A nanobody on the mixed greasy and acidic face of a BrnT family toxin

Some protein surfaces ask a binder for two kinds of chemistry at once. The site considered here, on a BrnT family toxin from Blastochloris sulfoviridis, sets aromatic rings and aliphatic side chains among several carboxylates, and beside them runs a strand whose backbone is open to hydrogen bonding. A binder has to cover the greasy parts with side chains of suitable shape, answer the negative charge, and satisfy the exposed backbone, all from a few short loops. The binder was a nanobody, a single antibody domain with three variable loops, CDR1 to CDR3, on a framework. Structures and binding outcomes alike were computed, not measured, so experiments could tell a different story.

Target sequence: MYKIINHVHEFEWDEAKRLSNIEKHGVDFEDIAPAFDDEGALHIQDNRFSYGEERFIMIARYEKIILSIVYTPRGEKTRIISARAANLKERALYERS

Starting nanobody sequence: QVQLVESGGGSVQPGESLRLSCQASGRISSLYNVAWYRQAPGKQRELVARIKFTGTIEYGDSAWGRFTISRDNTRNTVYLQMTSLNVEDTAVYYCNGKRRILGELVESNNYWGRGTQVTVSS

In silico complex, binder last:
């Protein structure tokens, strides 16, 4: 027998970006933290930002869909930049494992 | 390339405590999904505890109530605090990390340390 205890990991984001992401993609940053616990999550370093902090694209399952999430580590926090349903190429990458 | 290094094992008497550490070496990432497993002689490897990226924790039946898993992201280290140890806890304890990174290099989803021995005897 074992018990699952949610340990709070802090996420952050720009609120205007959260609202625009809902409008554009139908995905709310407030809901998608469980995607980061997907053991099948695929992380891709996003080299489009070569100066400053590292950015990653995570392709991960959330409930019944696969998401493409852009994030950057911020010390103890994770900053979510954008999130949307994965496209066909991204889904193929995720499922090749 | 990621290596996991366990430490903190040793010999103790029943009722005593130990704290195991698992630290990633090489390229460091706080995104690892980390678990402790153990294997006693003649038994199958079993889950002791897992801590996921968000901090969600799972405990195996043998660990519940006595062991605590925790993570220190500034040190990129996961701990297993073991208390009220008994002889049945004697085993090799393995750190396991899971993460999948796509790149030019060979992708690996599953990393294991070499293990650290815990022996409980009077």
């Amino acid at each position: 027998m074992y018990k699952i205890i949610n340990h709070v990991h802090e996420f952050e984001w720009d609120e205007a970006k959260r609202l625009s992401n809902i409008e554009k993609h139908g995905v709310d940053f407030e809901d998608i933290a469980p995607a980061f616990d997907d053991e099948g999550a695929l992380h891709i370093q996003d080299n489009r930002f070569s100066y400053g902090e590292e950015r990653f694209i995570m392709i991960a399952r959330y409930e019944k869909i696969i998401l493409s999430i852009v994030y950057t580590p911020r010390g103890e926090k994770t900053r979510i930049i954008s999130a949307r349903a994965a496209n066909l190429k991204e889904r193929a990458l995720y499922e090749r494992s | 390339q990621v290596q996991l290094v366990e430490s903190g094992g040793g010999s103790v008497q029943p009722g005593e405590s130990l704290r195991l550490s698992c630290q990633a070496s090489g390229r460091i990432s706080s995104l690892y999904n980390v678990a402790w497993y153990r294997q006693a002689p003649g038994k199958q490897r079993e889950l002791v505890a897992r801590i996921k990226f968000t901090g969600t924790i799972e405990y195996g039946d043998s660990a519940w109530g006595r062991f605590t898993i925790s993570r220190d992201n500034t040190r990129n280290t996961v701990y297993l605090q073991m208390t009220s140890l008994n002889v049945e806890d004697t085993a090799v304890y393995y750190c396991n990390g899971k993460r999948r990174i796509l790149g030019e290099l060979v992708e690996s989803n599953n990393y294991w340390g070499r293990g650290t021995q815990v022996t409980v005897s009077s």

Residues in both chains are numbered sequentially along the sequences shown. In the starting model, CDR3 lay along the target's strand: the binder's Arg100 and Leu102 both formed backbone-to-backbone hydrogen bonds with the target's His43. The side chain of Arg100 also reached the backbones of the target's Gly40, Leu93 and Tyr94, while the binder's Lys98 formed a salt bridge with the target's Glu39. In CDR2, the binder's Phe53 lay against the target's Phe11 and Phe36, and Thr54 met the target's Asp37. Each mutant below was compared with the parent sequence, meaning the best design up to that point.

1. The first mutant carried T54N+I101T. In the parent sequence, Thr54 of CDR2 hydrogen-bonded to the target's Asp37 through both side chain and backbone, paired with the backbone of His9, and touched Phe11. Ile101 of CDR3 rested on the target's His43. Put simply, T54N+I101T was predicted to make this binder stick to the target less tightly, and the parent sequence was kept. The model did not place the mutant reliably enough for its new contacts to be read, so the cause, and each change's share in it, stayed open.

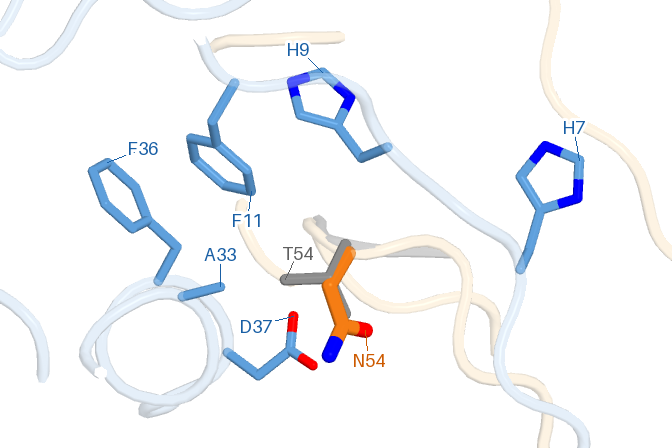
T54N laid onto the parent's pose, with the old side chain in gray, the new one in orange and the target's His7, His9, Phe11, Ala33, Phe36 and Asp37 in blue. Each close-up shows one of several predicted models, with close polar atoms joined by dashes; the text follows the consensus of the predictions, so the two can differ.

2. The next mutant carried I101M alone. Ile101, in CDR3, lay against the target's His43. Computationally, the binder carrying I101M bound far more favorably than the parent sequence, and it became the new parent. Met101 touched the target's His43, Ile44 and Phe56, and the binder's Phe53 gained contact with Thr78, although Leu102 gave up its contact with Leu42. The likely reason is that methionine's longer, flexible, greasy side chain covered more of this nonpolar patch than isoleucine could.

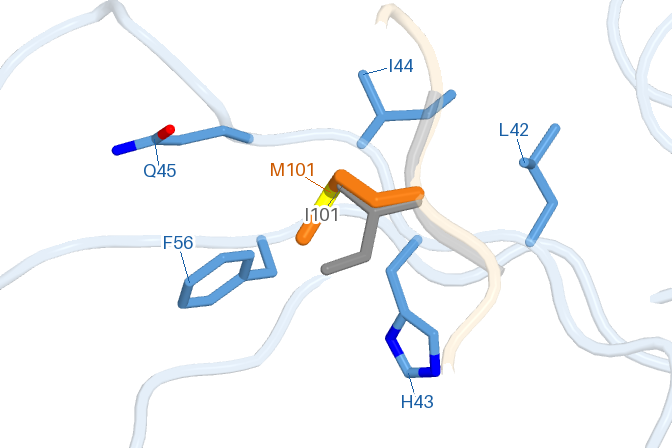
I101M beside the target's Leu42, His43, Ile44, Gln45 and Phe56.

3. This mutant carried R100Y. Arg100, in CDR3, used its side chain to hydrogen-bond to the backbones of the target's Gly40, Leu93, Tyr94 and Arg96. It also lay against Ala41, Leu42 and Tyr94, and its own backbone paired with that of His43. Binding of this binder to the target, given R100Y, was predicted to drop sharply, and the parent sequence stood. No trustworthy placement emerged for the mutant. Tyrosine is uncharged and has a single hydroxyl, so it probably could not replace arginine's set of hydrogen bonds.

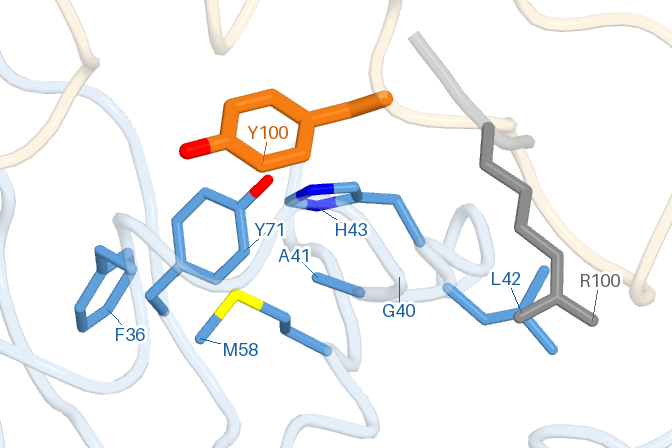
R100Y laid onto the parent's pose, near the target's Phe36, Gly40, Ala41, Leu42, His43, Met58 and Tyr71.

4. The same CDR3 position was changed again, this time by R100P, which replaced the arginine and its hydrogen bonds to the target's backbone with a small, rigid ring. Put simply, R100P was predicted to make this binder stick to the target much less tightly, and the parent sequence remained. Pro100 touched the target's His43 and Phe56, and Met101 moved from His43's side chain to Leu42 while pairing with His43's backbone. Proline's side chain cannot form hydrogen bonds, which probably left the backbone groups once served by arginine without a partner.

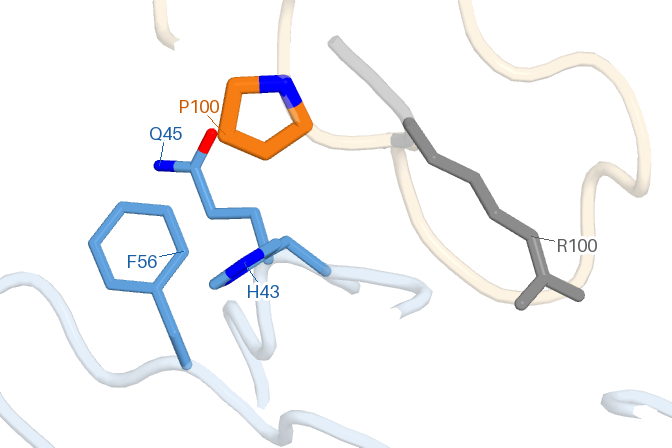
R100P with the old binder laid onto the new pose, near the target's His43, Gln45 and Phe56.

5. Here the change was I57E, in CDR2. Ile57 made only slight contact with the target's Lys3, Ile4 and His7. Computationally, the binder carrying I57E bound unfavorably compared with the parent sequence, which was retained. Glu57 paired backbone to backbone with the target's Ile4, and the binder's Arg50 gained a salt bridge with Glu39. Against that, Phe53 lost its contact with Thr78 and Arg100 its contact with Tyr94. With gains and losses so mixed, the contacts do not clearly explain the result.

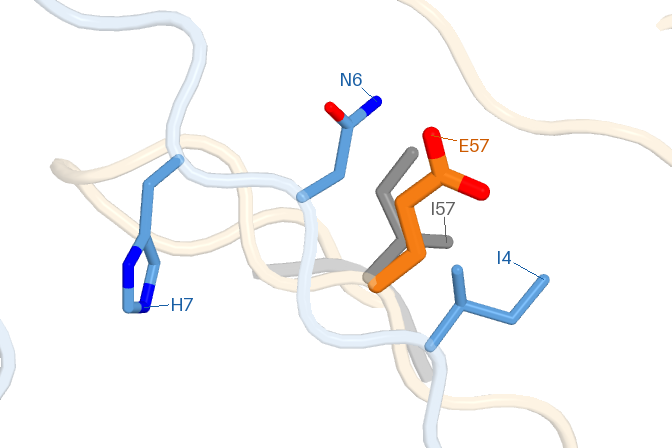
I57E near the target's Ile4, Asn6 and His7.

6. This mutant carried Y32N+G55R. Tyr32, in CDR1, had no lasting contact with the target, and Gly55, in CDR2, only grazed His7. Binding of this binder to the target, given Y32N+G55R, was predicted to rise, and the mutant became the new parent. The side chain of Asn32 hydrogen-bonded to the backbones of the target's Glu39 and Ala41. Arg55 formed a salt bridge with Glu76 and touched Val8. New polar and charged partners probably helped, but the two changes came together and their shares cannot be separated.

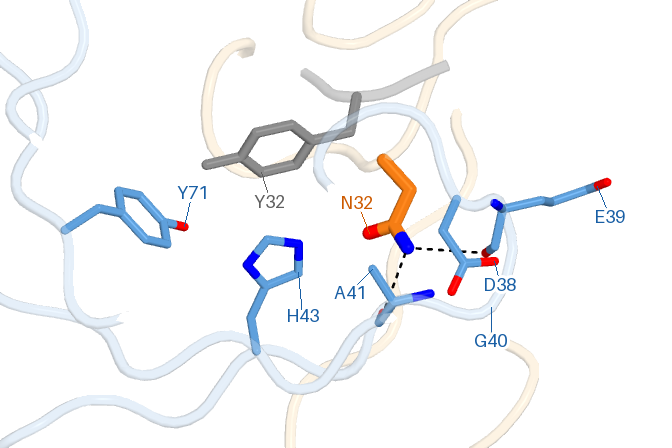
Y32N near the target's Asp38, Glu39, Gly40, Ala41, His43 and Tyr71.

7. The change was K52Q, in CDR2. Lys52 lay against the target's Asp37, with the like-charged Lys3 also close by. Put simply, K52Q was predicted to make this binder stick to the target less tightly, so the parent sequence was kept. Gln52 stayed against Asp37 and its side chain hydrogen-bonded to that residue's backbone. The likely cost was the positive charge, which suits an acidic neighbor and which glutamine lacks.

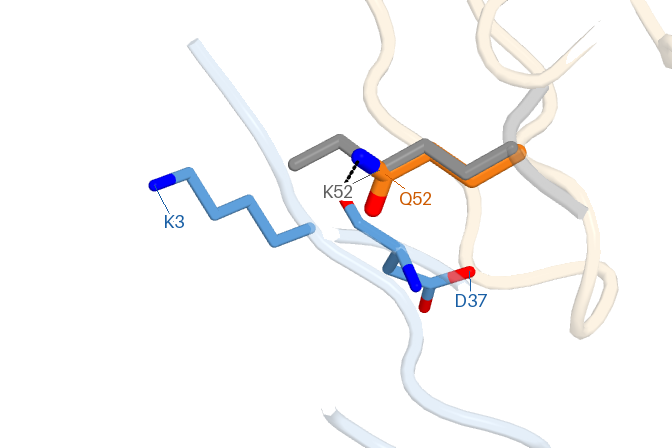
K52Q beside the target's Lys3 and Asp37.

8. This mutant carried T56S+M101I. Thr56, in CDR2, touched the target's Ile5 and hydrogen-bonded to Asp37, while Met101 in CDR3 covered His43 and Phe56. Computationally, the binder carrying T56S+M101I bound unfavorably compared with the parent sequence, which stood. Ser56 kept the hydrogen bond to Asp37 and added one to the backbone of Asn6, but lost Ile5. Ile101 kept His43 and lost Phe56. Less greasy contact at both positions may explain the drop, though the pair does not show how much each contributed.

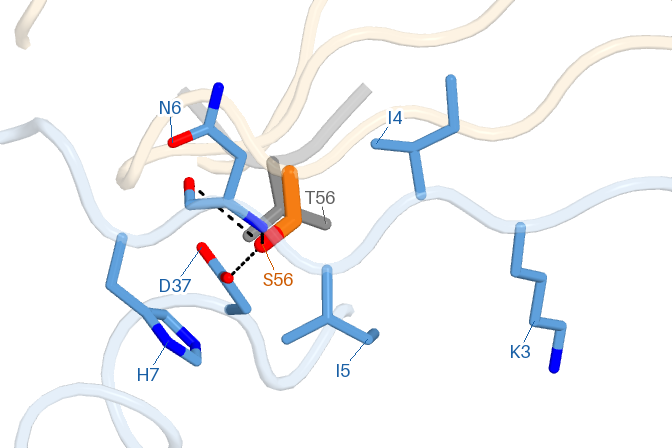
T56S near the target's Lys3, Ile4, Ile5, Asn6, His7 and Asp37.

9. The change was R55K, in CDR2. Arg55 formed a salt bridge with the target's Glu76 and lay against Val8. Binding of this binder to the target, given R55K, was predicted to stay level, and the parent sequence was not replaced. Lys55 made the same two contacts. A positive charge facing Glu76 seems to be what counts here, with either basic side chain able to supply it.

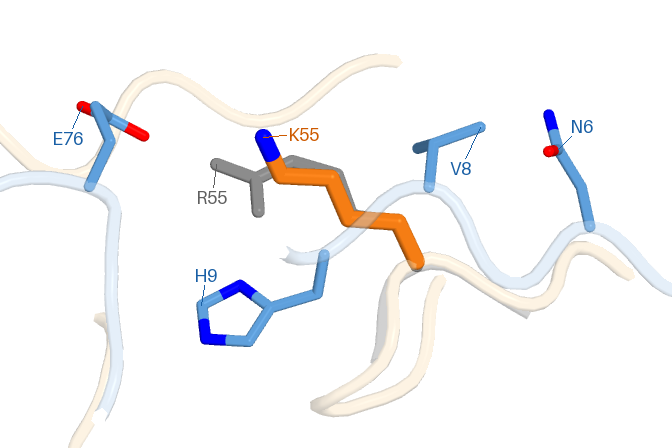
R55K near the target's Asn6, Val8, His9 and Glu76.

10. The change was R100V, at the CDR3 position whose arginine hydrogen-bonded to the backbones of the target's Gly40, Leu93, Tyr94 and Arg96 and paired with His43. Put simply, R100V was predicted to make this binder stick to the target far less tightly, and the parent sequence was retained. The mutant could not be placed with confidence. Valine is short and nonpolar, so it probably left those backbone groups unsatisfied.

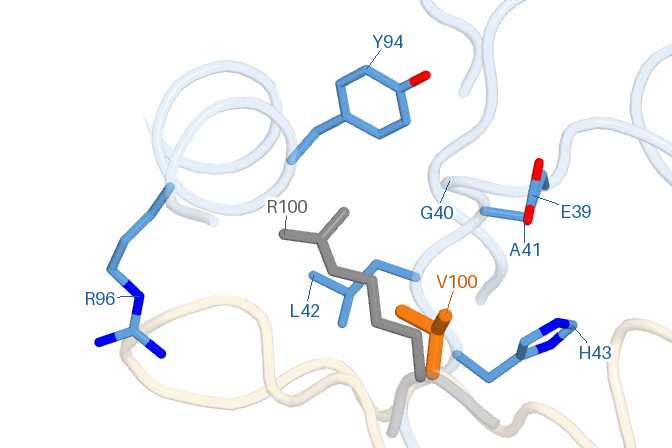
R100V laid onto the parent's pose, near the target's Glu39, Gly40, Ala41, Leu42, His43, Tyr94 and Arg96.

11. This mutant carried L31F+Y59F. Leu31, in CDR1, had no steady contact with the target. Tyr59, in CDR2, lay against the target's Ile4 and paired with the backbone of Tyr2. Computationally, the binder carrying L31F+Y59F bound favorably compared with the parent sequence, and it became the new parent. Phe59 shifted to Ile5 and the backbone of Lys3, Phe31 still had no steady contact, and Phe53 regained Thr78. Phenylalanine at 59 may suit this greasy spot better without tyrosine's hydroxyl, but the pair leaves the credit undivided.

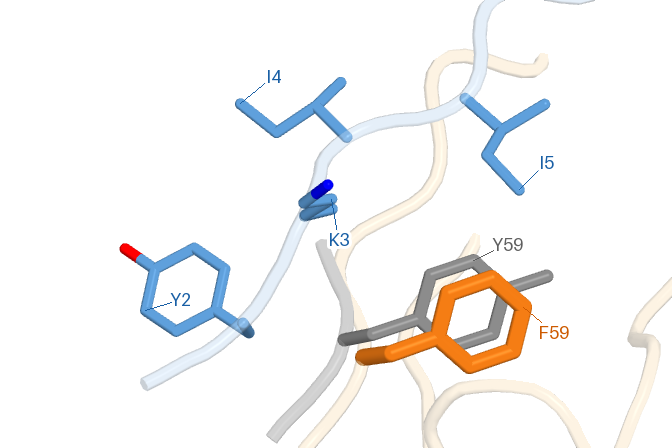
Y59F near the target's Tyr2, Lys3, Ile4 and Ile5.

12. This mutant carried R55G+M101I. Arg55, in CDR2, touched the target's His7 and held its salt bridge with Glu76. Met101, in CDR3, covered His43, Ile44 and Phe56. Binding of this binder to the target, given R55G+M101I, was predicted to drop, and the parent sequence stayed in place. Gly55 had no lasting contact, and Ile101 only grazed Leu42 and His43. A lost charge pair and a thinner greasy contact both probably mattered, in proportions the pair cannot reveal.

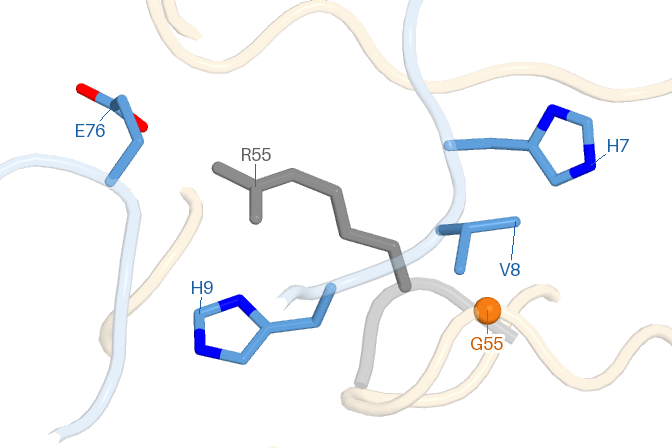
R55G near the target's His7, Val8, His9 and Glu76.

13. The change was R27L, in CDR1. Arg27 formed a salt bridge with the target's Glu54 and lay against Pro73. Put simply, R27L was predicted to make this binder stick to the target more tightly, and it became the new parent. Leu27 gave up both contacts and settled against the target's Phe56, while the binder's Val106 gained contact with Ser97. Greasy contact with an aromatic ring was probably worth more here than the salt bridge.

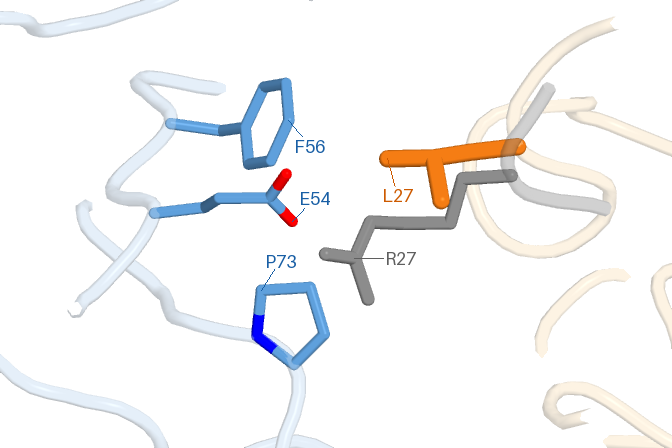
R27L near the target's Glu54, Phe56 and Pro73.

14. The change was T54D, in CDR2. Thr54 touched the target's Phe11 and Asp37 and hydrogen-bonded to Asp37 through both side chain and backbone. Computationally, the binder carrying T54D bound far less favorably than the parent sequence, which was kept. Asp54 stayed against Asp37 but lost both hydrogen bonds, and Asn32 exchanged its bonds to the backbones of Glu39 and Ala41 for one to Asp38. Two negative charges side by side probably repelled each other.

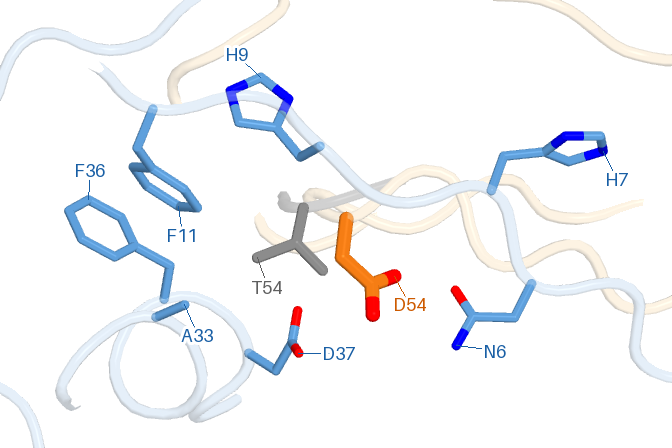
T54D near the target's Asn6, His7, His9, Phe11, Ala33, Phe36 and Asp37.

15. The same threonine, with its hydrogen bonds to the target's Asp37, was the site of T54I. Binding of this binder to the target, given T54I, was predicted to drop, and the parent sequence stood. Ile54 touched more of the target, including His9, Phe11, Ala33 and Phe36, and kept the backbone hydrogen bond to Asp37. It lost the side-chain one, however, and Asn32 lost its hydrogen bond to His43. The extra greasy contact probably did not repay the lost polar ones.

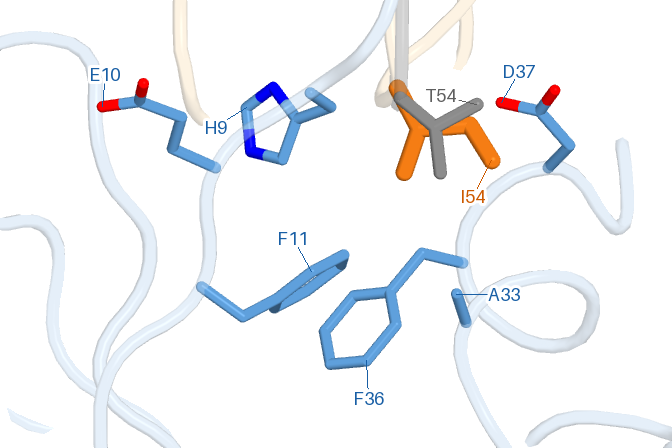
T54I near the target's His9, Glu10, Phe11, Ala33, Phe36 and Asp37.

16. I57E was tried again, now in the newer parent sequence, where Ile57 of CDR2 paired with the backbone of the target's Ile4. Put simply, I57E was predicted to make this binder stick to the target just as before, and the parent sequence was not replaced. Glu57 only grazed Lys3, Ile4 and His7, and Val106 lost Ser97. The contacts do not show why the change cost less here than in the earlier background.

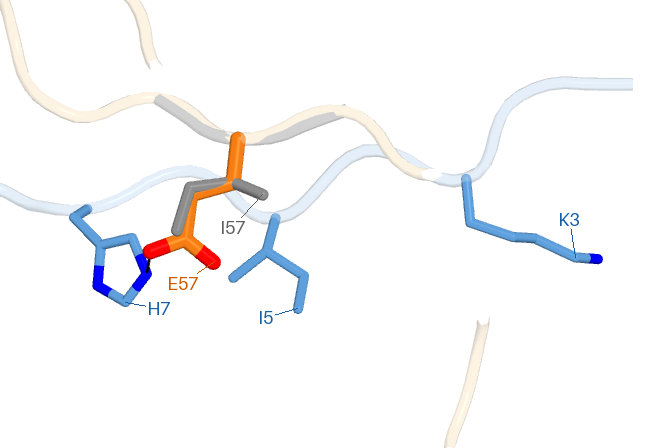
I57E in the later parent, near the target's Lys3, Ile5 and His7.

17. The change was F53L, in CDR2. Phe53 lay among the target's Phe36, His43, Tyr71 and Thr78, and its backbone hydrogen-bonded to Asp37. Computationally, the binder carrying F53L bound unfavorably compared with the parent sequence, which was retained. Leu53 touched only Phe36, and the backbone hydrogen bond was gone. Leucine is smaller and has no aromatic ring, so it probably filled this largely aromatic pocket less well.

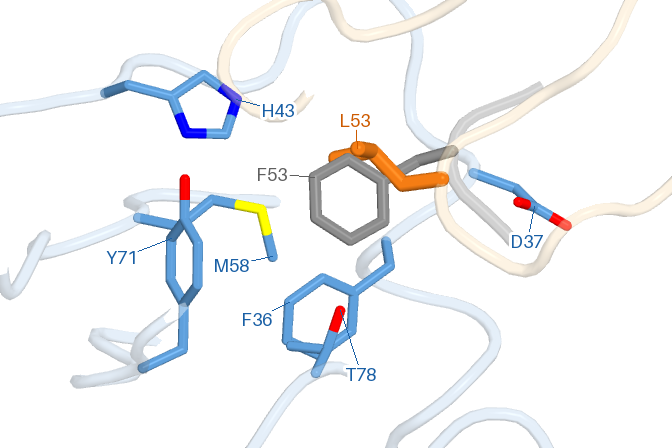
F53L near the target's Phe36, Asp37, His43, Met58, Tyr71 and Thr78.

18. The change was N33Q, in CDR1, where Asn33 only brushed the target's Glu39. Binding of this binder to the target, given N33Q, was predicted to drop, and the parent sequence stood. Gln33 also only brushed Glu39, while Phe53 lost Tyr71 and Val106 lost Ser97. Those losses lay away from the changed residue, and the contacts do not explain how the longer side chain might have caused them.

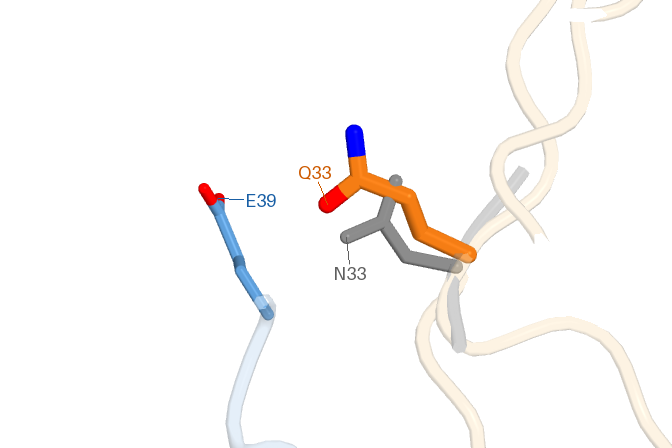
N33Q beside the target's Glu39.

The best design overall was therefore the R27L mutant, which also carried I101M, Y32N+G55R and L31F+Y59F from earlier rounds. It was predicted to bind far more tightly than the starting nanobody.

Final nanobody sequence: QVQLVESGGGSVQPGESLRLSCQASGLISSFNNVAWYRQAPGKQRELVARIKFTRTIEFGDSAWGRFTISRDNTRNTVYLQMTSLNVEDTAVYYCNGKRRMLGELVESNNYWGRGTQVTVSS

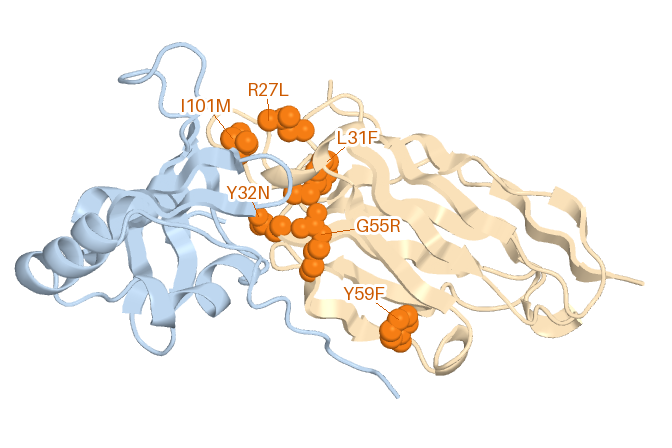
The whole final complex, with the target in pale blue, the binder in pale orange and the side chains that differ from the start shown as orange spheres.

What this target wants from a binder, as far as the predictions favor anything, is a polar anchor, a greasy cover and positive charge in the right places. The anchor is Arg100 in CDR3, whose side chain serves several backbone groups of the target. Tyrosine, proline and valine were all predicted to be much worse there, so this arginine is best left alone. Beside it, position 101 favors a long, flexible, greasy side chain: methionine clearly outdid isoleucine when tested alone. Position 53 favors phenylalanine over leucine against the target's Phe36 and Tyr71, and position 27 favors leucine, which reaches Phe56, over arginine.

Around the target's Asp37, the predictions favor threonine at 54, which is small and able to hydrogen-bond. Aspartate brings repulsion, and isoleucine gives up a polar contact. Lysine is preferred to glutamine at 52. At 55, arginine and lysine look interchangeable opposite Glu76. Glycine there fared worse, but only alongside a change at 101. Asparagine is favored over glutamine at 33, for reasons the contacts do not reveal.

Other lessons are looser. Asn32 makes sensible hydrogen bonds to the target's backbone, but it arrived together with Arg55. Phe31 and Phe59 also came as a pair, and serine at 56 was tested only alongside another change. Glutamate at 57 was unfavorable in one background and neutral in another, so it offers no predicted gain. The main things to avoid are negative charge facing Asp37, the loss of Arg100, and the trimming of greasy side chains that cover the target's aromatic rings.